# Shaping a minibinder for a DUF3768 protein

The target was the DUF3768 domain-containing protein from Cereibacter sphaeroides.

Target sequence: MCDLMENPEAAEGDTALPALIAAQNDRFRATWGADFTVPGRIVLTPGVVALGYDVLVQIMVAIQSFADFTEANDPSGQHDFGAFFVIYGGEKVKLYWKIDLYDPAYAFATDDAADVTKTRRLLTVLLPSEY

Starting binder sequence: SYKDYSAEEVARVLVEKAKGIDAEAVLYLFYAVRMGYEPEEAYREMVKQGLISMSPEEFERFKRMLKEAVEAVEKAAQ

Co-folded model of the target and the binder:
Amino acid sequence: MCDLMENPEAAEGDTALPALIAAQNDRFRATWGADFTVPGRIVLTPGVVALGYDVLVQIMVAIQSFADFTEANDPSGQHDFGAFFVIYGGEKVKLYWKIDLYDPAYAFATDDAADVTKTRRLLTVLLPSEY
Amino acid sequence: SYKDYSAEEVARVLVEKAKGIDAEAVLYLFYAVRMGYEPEEAYREMVKQGLISMSPEEFERFKRMLKEAVEAVEKAAQ
């Protein structure tokens, strides 16, 4: 068996997959879904909508600039969840964002997360009580 | 102008001006224009994909609002 046909590029591709997915998730989030080369949607849950549009820009800025990924809070390494705060009525309110990866119809999980033609991102902004 | 560091300032002015238009849609379009898409291209693509629901009249108003917001932020920065 000539096994080990060493193909460093193929091996590197295998170990780089979570980083590629993370980069795509970061681009989707940092552009607020406005980069059409990484297609997807952003939704606010009813609890977040109830906070009103007074906090909408705070939410967008916090999510677009989010960088607090650690092994503990991002074990997949895919940059697909975060917790942050906004100020509402003078009080800190904790919110979450998360990205789920779907097929183009948003009906099932994607068949190939890193292939942007087969993947649609759904970024949801939610209260912890709605998680 | 409304480049990277002033994006938050323009966004805040746009939200204040967005009475009668969905503020989420206004901000989606702003960020697409900020990415370098022509406004009409961004509008057509976002409506086609179902990302926004904005009438042509609301889109014409968005373009005026964006011009006014950028001008306001530029004047404040002088």

Every structure and binding effect described here was predicted by computer, not measured.

## The second helix and its neighbours

Carrying M35E, the modelled complex appeared more stable than the starting one. Met35, on the binder's second helix, had rested against the target's Thr31 and Asp35. Glutamate kept the threonine contact and formed a salt bridge with target Arg27, which presumably outweighed the cost of sitting near the negative Asp35. This design became the reference, the best so far and the base for further substitutions.

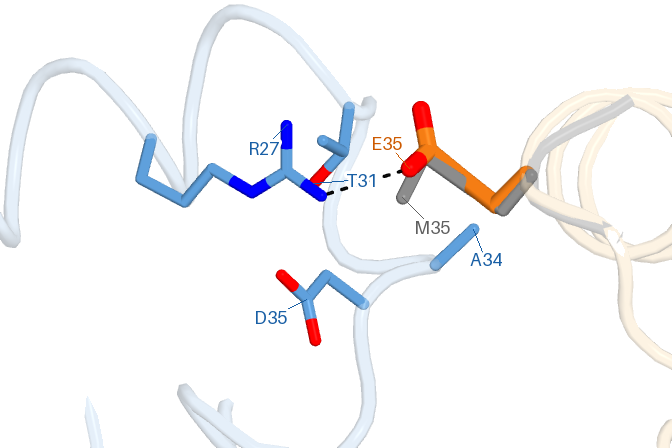
M35E, with the old side chain in gray, the new one in orange, and target Arg27, Thr31, Ala34 and Asp35 in blue. Throughout, dashed lines are the polar contacts of just the one model drawn; the text goes by what most predictions agree on, which may be fewer bonds.

Honestly, the Y31T mutant looked like a step backward in the prediction. Binder Tyr31 had touched target Trp32 and Met60 and hydrogen-bonded to Gln64. Threonine reached target Trp32 and Ala34 but was probably too short to keep that bond.

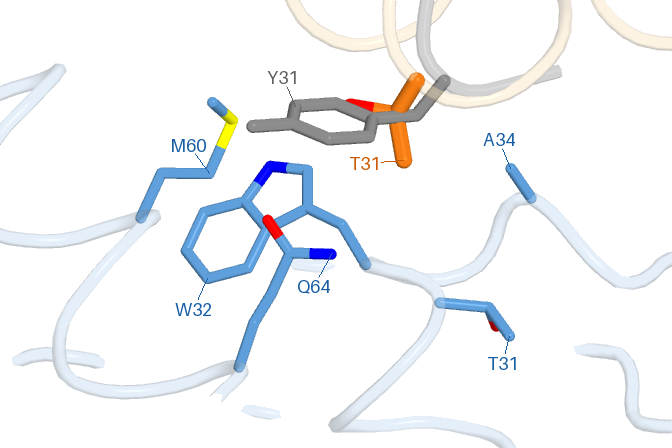
Y31T among target Trp32, Ala34, Met60 and Gln64.

Swapped into the reference, A32N severely impaired predicted binding. Binder Ala32 had only grazed target Ala34 and Phe36, and with asparagine the binder could not be placed reliably. There may be no room for a larger, polar group here.

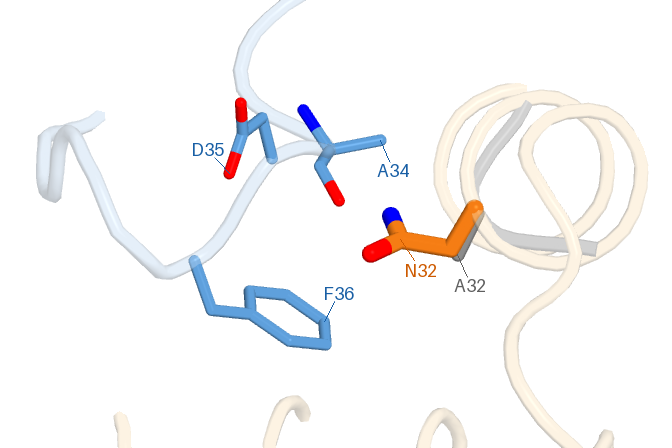
A32N laid onto the earlier design's pose, near target Ala34, Asp35 and Phe36.

Carrying A42M, the design was expected to bind far more weakly than the reference. Ala42, on the binder's third helix, had made only glancing contact with target Phe36. No dependable binding mode emerged with methionine, so crowding by the longer side chain is only a guess.

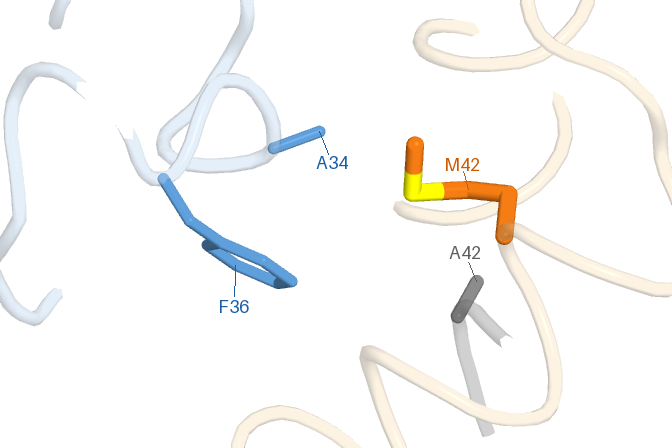
A42M with target Ala34 and Phe36.

With E24V, the computed complex appeared less stable than the reference. Glu24, on the binder's second helix, had leaned on target Leu44, whereas valine met Tyr53, and binder Tyr28 lost touch with target Trp32. A short, branched side chain may fit this spot poorly, and valine is also less comfortable in a helix.

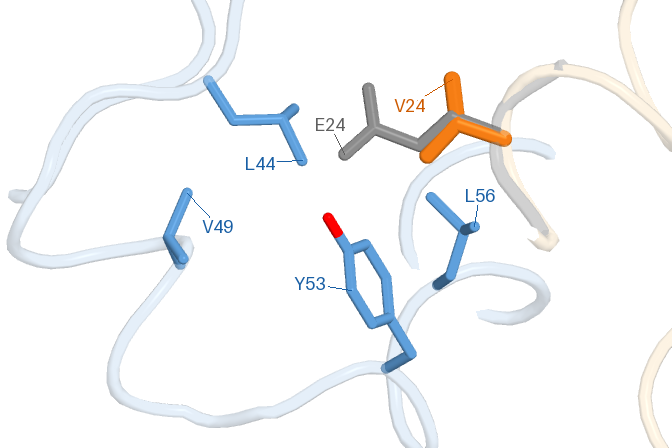
E24V near target Leu44, Val49, Tyr53 and Leu56.

The Y37F mutant looked like a large step backward in the model. Tyr37, in a binder loop, had lain against target Phe36 and hydrogen-bonded to its backbone. Phenylalanine preserved the ring contact but lacks the hydroxyl needed for the bond, which suggests that this bond was an important anchor.

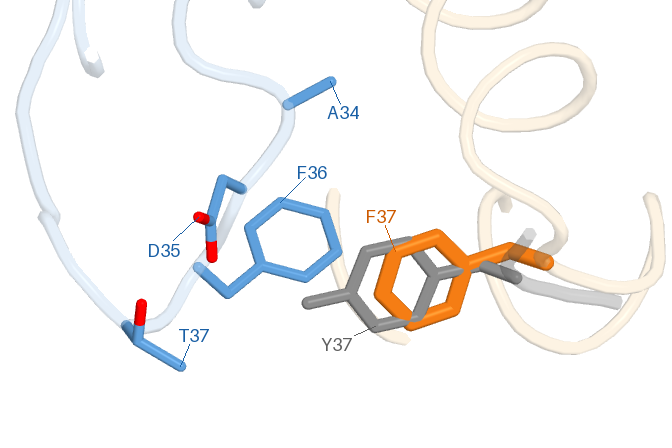
Y37F beside target Asp35, Phe36 and Thr37.

## Along the target helix from Tyr53 to Gln64

Placed in the reference, R12K did not appreciably alter predicted binding and was not kept. At this position on the binder's first helix, arginine and lysine both touched target Val57, probably through the hydrocarbon stretch they have in common.

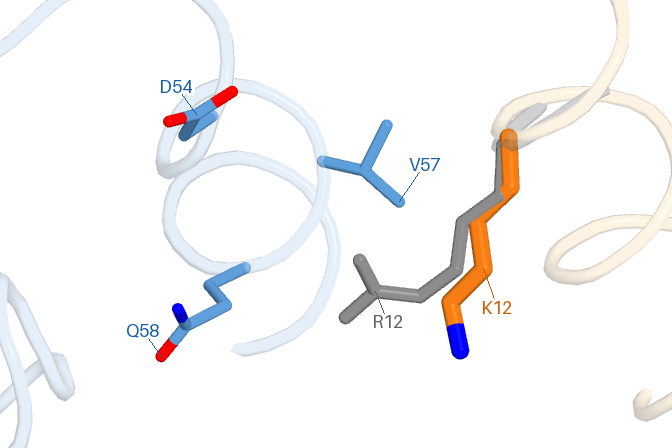
R12K facing target Asp54, Val57 and Gln58.

Carrying Y31N, the design was predicted to be a far stronger binder, and it became the new reference. Binder Asn31 gave up the tyrosine's contact with target Met60 but retained Trp32 and the hydrogen bond to Gln64. Binder Arg34 also bonded to that glutamine, and binder Glu35 no longer sat close to target Asp35, although binder Tyr28 left target Trp32. Asparagine plausibly offered the bond that threonine missed without the bulk of tyrosine.

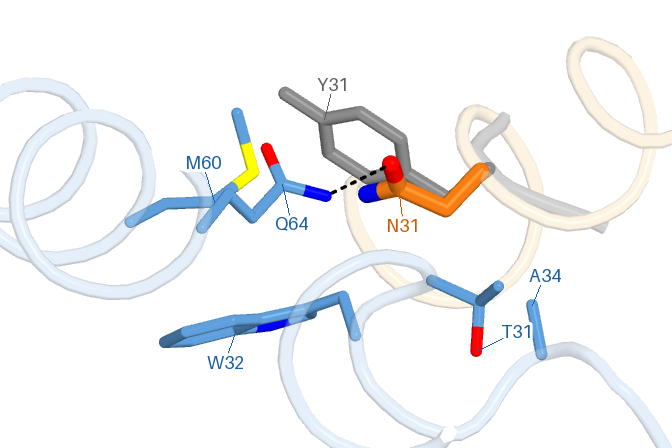
Y31N among target Thr31, Trp32, Met60 and Gln64.

With A11N, the modelled complex appeared less stable than this new reference. Ala11, on the binder's first helix, had sat against target Val57, and asparagine reached Asp54 as well. Contacts shifted along the binder helix: Glu8 lost target Val61, and Arg12 and Val15 lost target Val57, while binder Ala7, Val10 and Val15 found target Gln58, Val57 and Tyr53, respectively. The larger residue seems to have pushed the helix out of its seat.

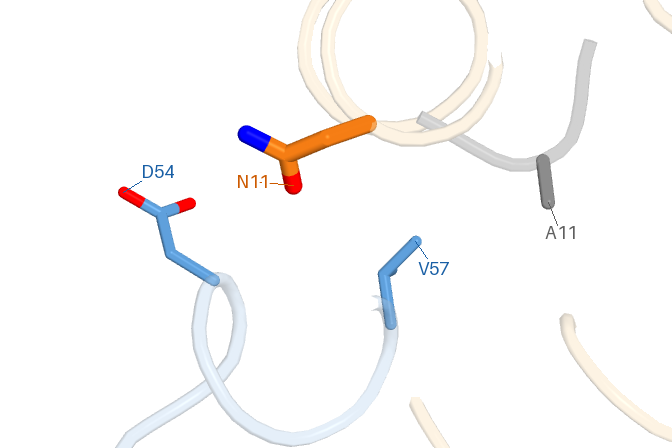
A11N near target Asp54 and Val57, with the old binder laid onto the new pose.

## Around target Ile42, Arg27 and Met60

Honestly, the Y28G mutant looked like a wash in the prediction, and the tyrosine stayed. Tyr28, on the binder's second helix, had hydrogen-bonded to the backbone of target Ile42, while glycine merely brushed Ala34. Other contacts went too, including the bond from binder Arg34 to target Gln64. New ones from binder Leu27 to target Val57 and from binder Glu35 to target Ala34 may have compensated.

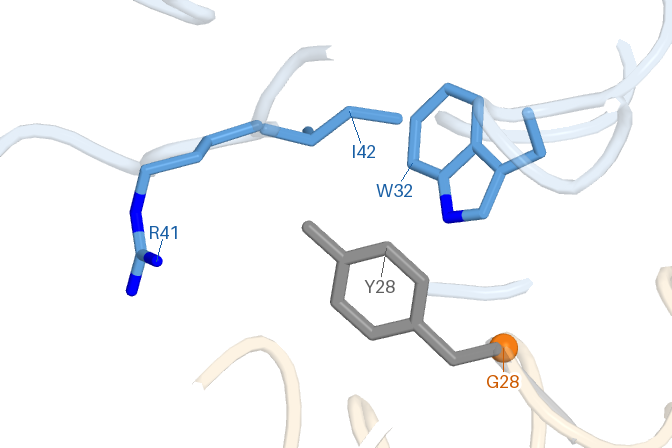
Y28G with target Trp32, Arg41 and Ile42.

Swapped into the reference, E35Q left computed binding about the same and was not carried forward. Glutamine still touched target Thr31 and replaced the salt bridge to Arg27 with a hydrogen bond. A polar partner for that arginine apparently mattered more than a full negative charge.

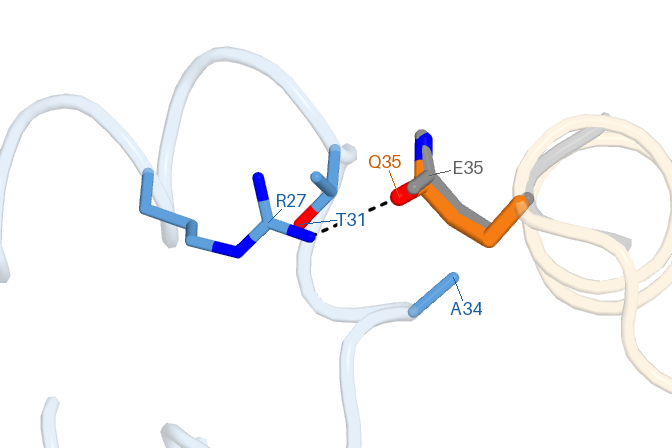
E35Q beside target Arg27, Thr31 and Ala34.

Carrying A7I, the design was expected to bind more strongly, and it took over as the reference. Ala7, on the binder's first helix, had made no lasting contact with the target. Isoleucine reached target Met60, and this hydrophobic pairing is the likely source of the gain. Binder Asn31 also picked up target Thr31, while binder Arg34 lost its bond to target Gln64.

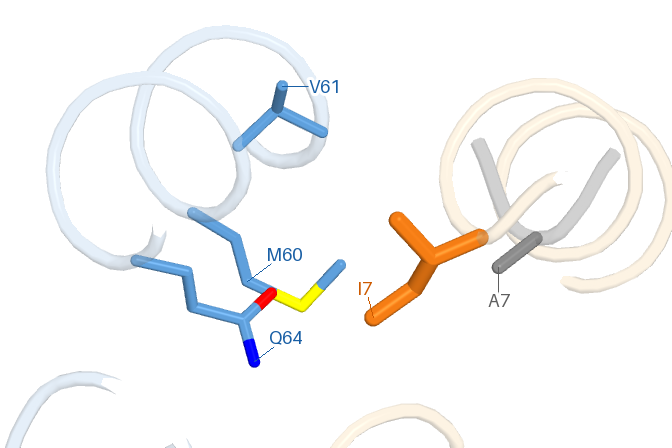
A7I facing target Met60, Val61 and Gln64.

## The target's strand and the stretch before it

With G50Y, the predicted complex appeared far less stable than the reference. Gly50, in a binder loop, had hydrogen-bonded through its backbone to target Arg41. Tyrosine instead lay against that arginine and bonded to the backbone of target Gly40. Despite new contacts around target Phe36, binder Ile7 lost target Met60 and binder Tyr28 lost its bond to target Ile42. The loop may need a backbone shape that glycine adopts most easily.

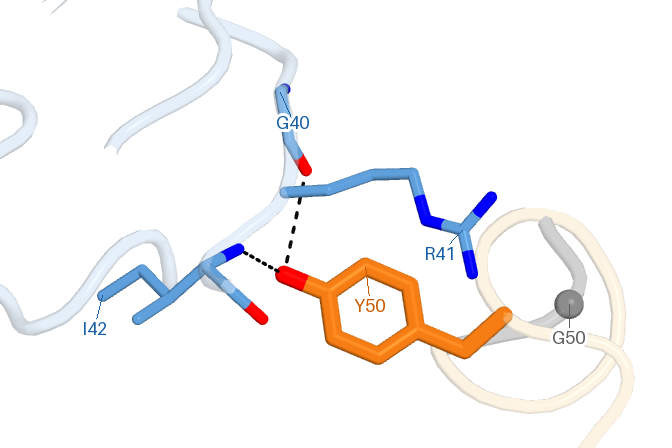
G50Y alongside target Gly40, Arg41 and Ile42.

The E35R mutant looked like a major step backward in the model. Arginine formed a salt bridge with target Asp35, but it put a positive charge beside target Arg27, the glutamate's former partner. Together with the methionine and glutamine results, this suggests that Arg27 is the residue to satisfy here.

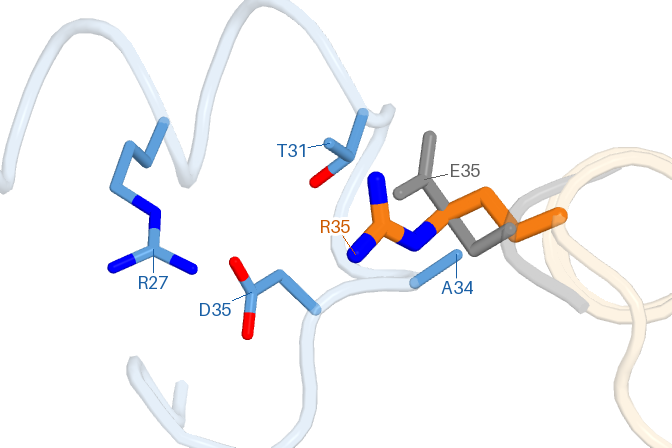
E35R with target Arg27, Thr31, Ala34 and Asp35.

Introduced into the reference, M46W sharply impaired predicted binding. On the binder's third helix, tryptophan touched target Ala34 and Phe36 just as Met46 had. Binder Arg34 regained its bond to target Gln64, but binder Ile7 and Val15 came away from target Met60 and Val57. The bulky ring may have tilted the binder and loosened its first helix from the target.

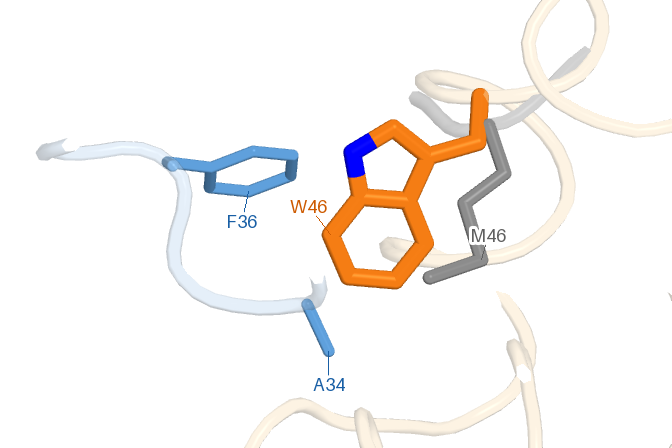
M46W next to target Ala34 and Phe36.

Carrying E24W, the design was computed to be a much weaker binder than the reference. In that reference, binder Glu24 nestled among target Leu44, Tyr53 and Leu56 and hydrogen-bonded to the tyrosine. Tryptophan traded Tyr53 for target Trp32 and Ile42, including a bond to the latter's backbone, while binder Ile7 and Asn31 lost target Met60 and Thr31. Since valine also fared worse, the site seems to prefer a flexible side chain with a polar tip.

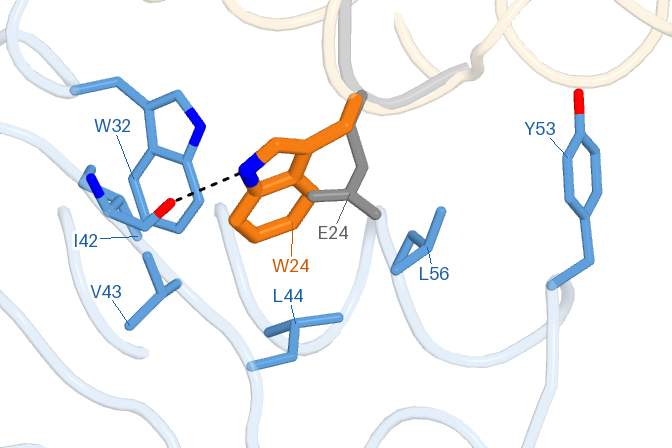
E24W among target Trp32, Ile42, Leu44, Tyr53 and Leu56.

## The interface as a whole

The best design carried A7I/Y31N/M35E. It was predicted to bind far better than the starting design, with a confidently modelled interface.

Final binder sequence: SYKDYSIEEVARVLVEKAKGIDAEAVLYLFNAVREGYEPEEAYREMVKQGLISMSPEEFERFKRMLKEAVEAVEKAAQ

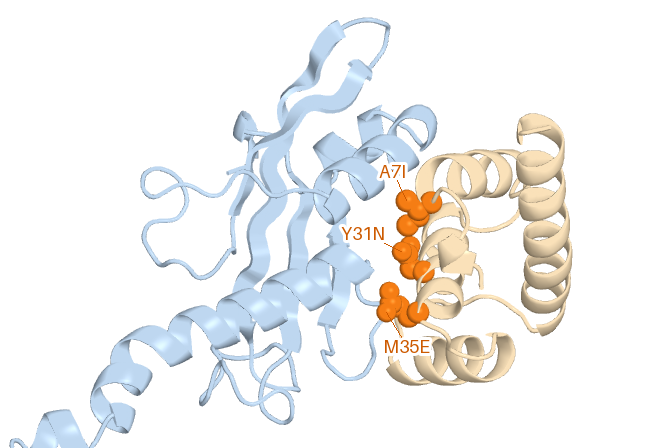
The final complex, with the target in pale blue, the binder in pale orange and the A7I/Y31N/M35E side chains as orange spheres.

The predictions favor a binder that covers the target's hydrophobic Leu56, Val57 and Met60, using isoleucine at binder position 7, a small alanine at 11 and leucine at 27. Around that patch they favor well-matched polar groups on the binder: a compact asparagine at 31 for target Gln64, glutamate or glutamine at 35 for target Arg27, glutamate at 24 near target Tyr53, and a tyrosine at 37 whose hydroxyl reaches the backbone of target Phe36.

Binder position 12 tolerated lysine, and 28 tolerated glycine. The predictions argue against a positive charge at 35, threonine at 31, valine or tryptophan at 24, and the larger residues tried in place of binder Ala11, Ala32, Ala42, Met46 and Gly50. Added bulk helped where it bridged a gap to target Met60, but elsewhere it often came with lost contacts in other parts of the interface.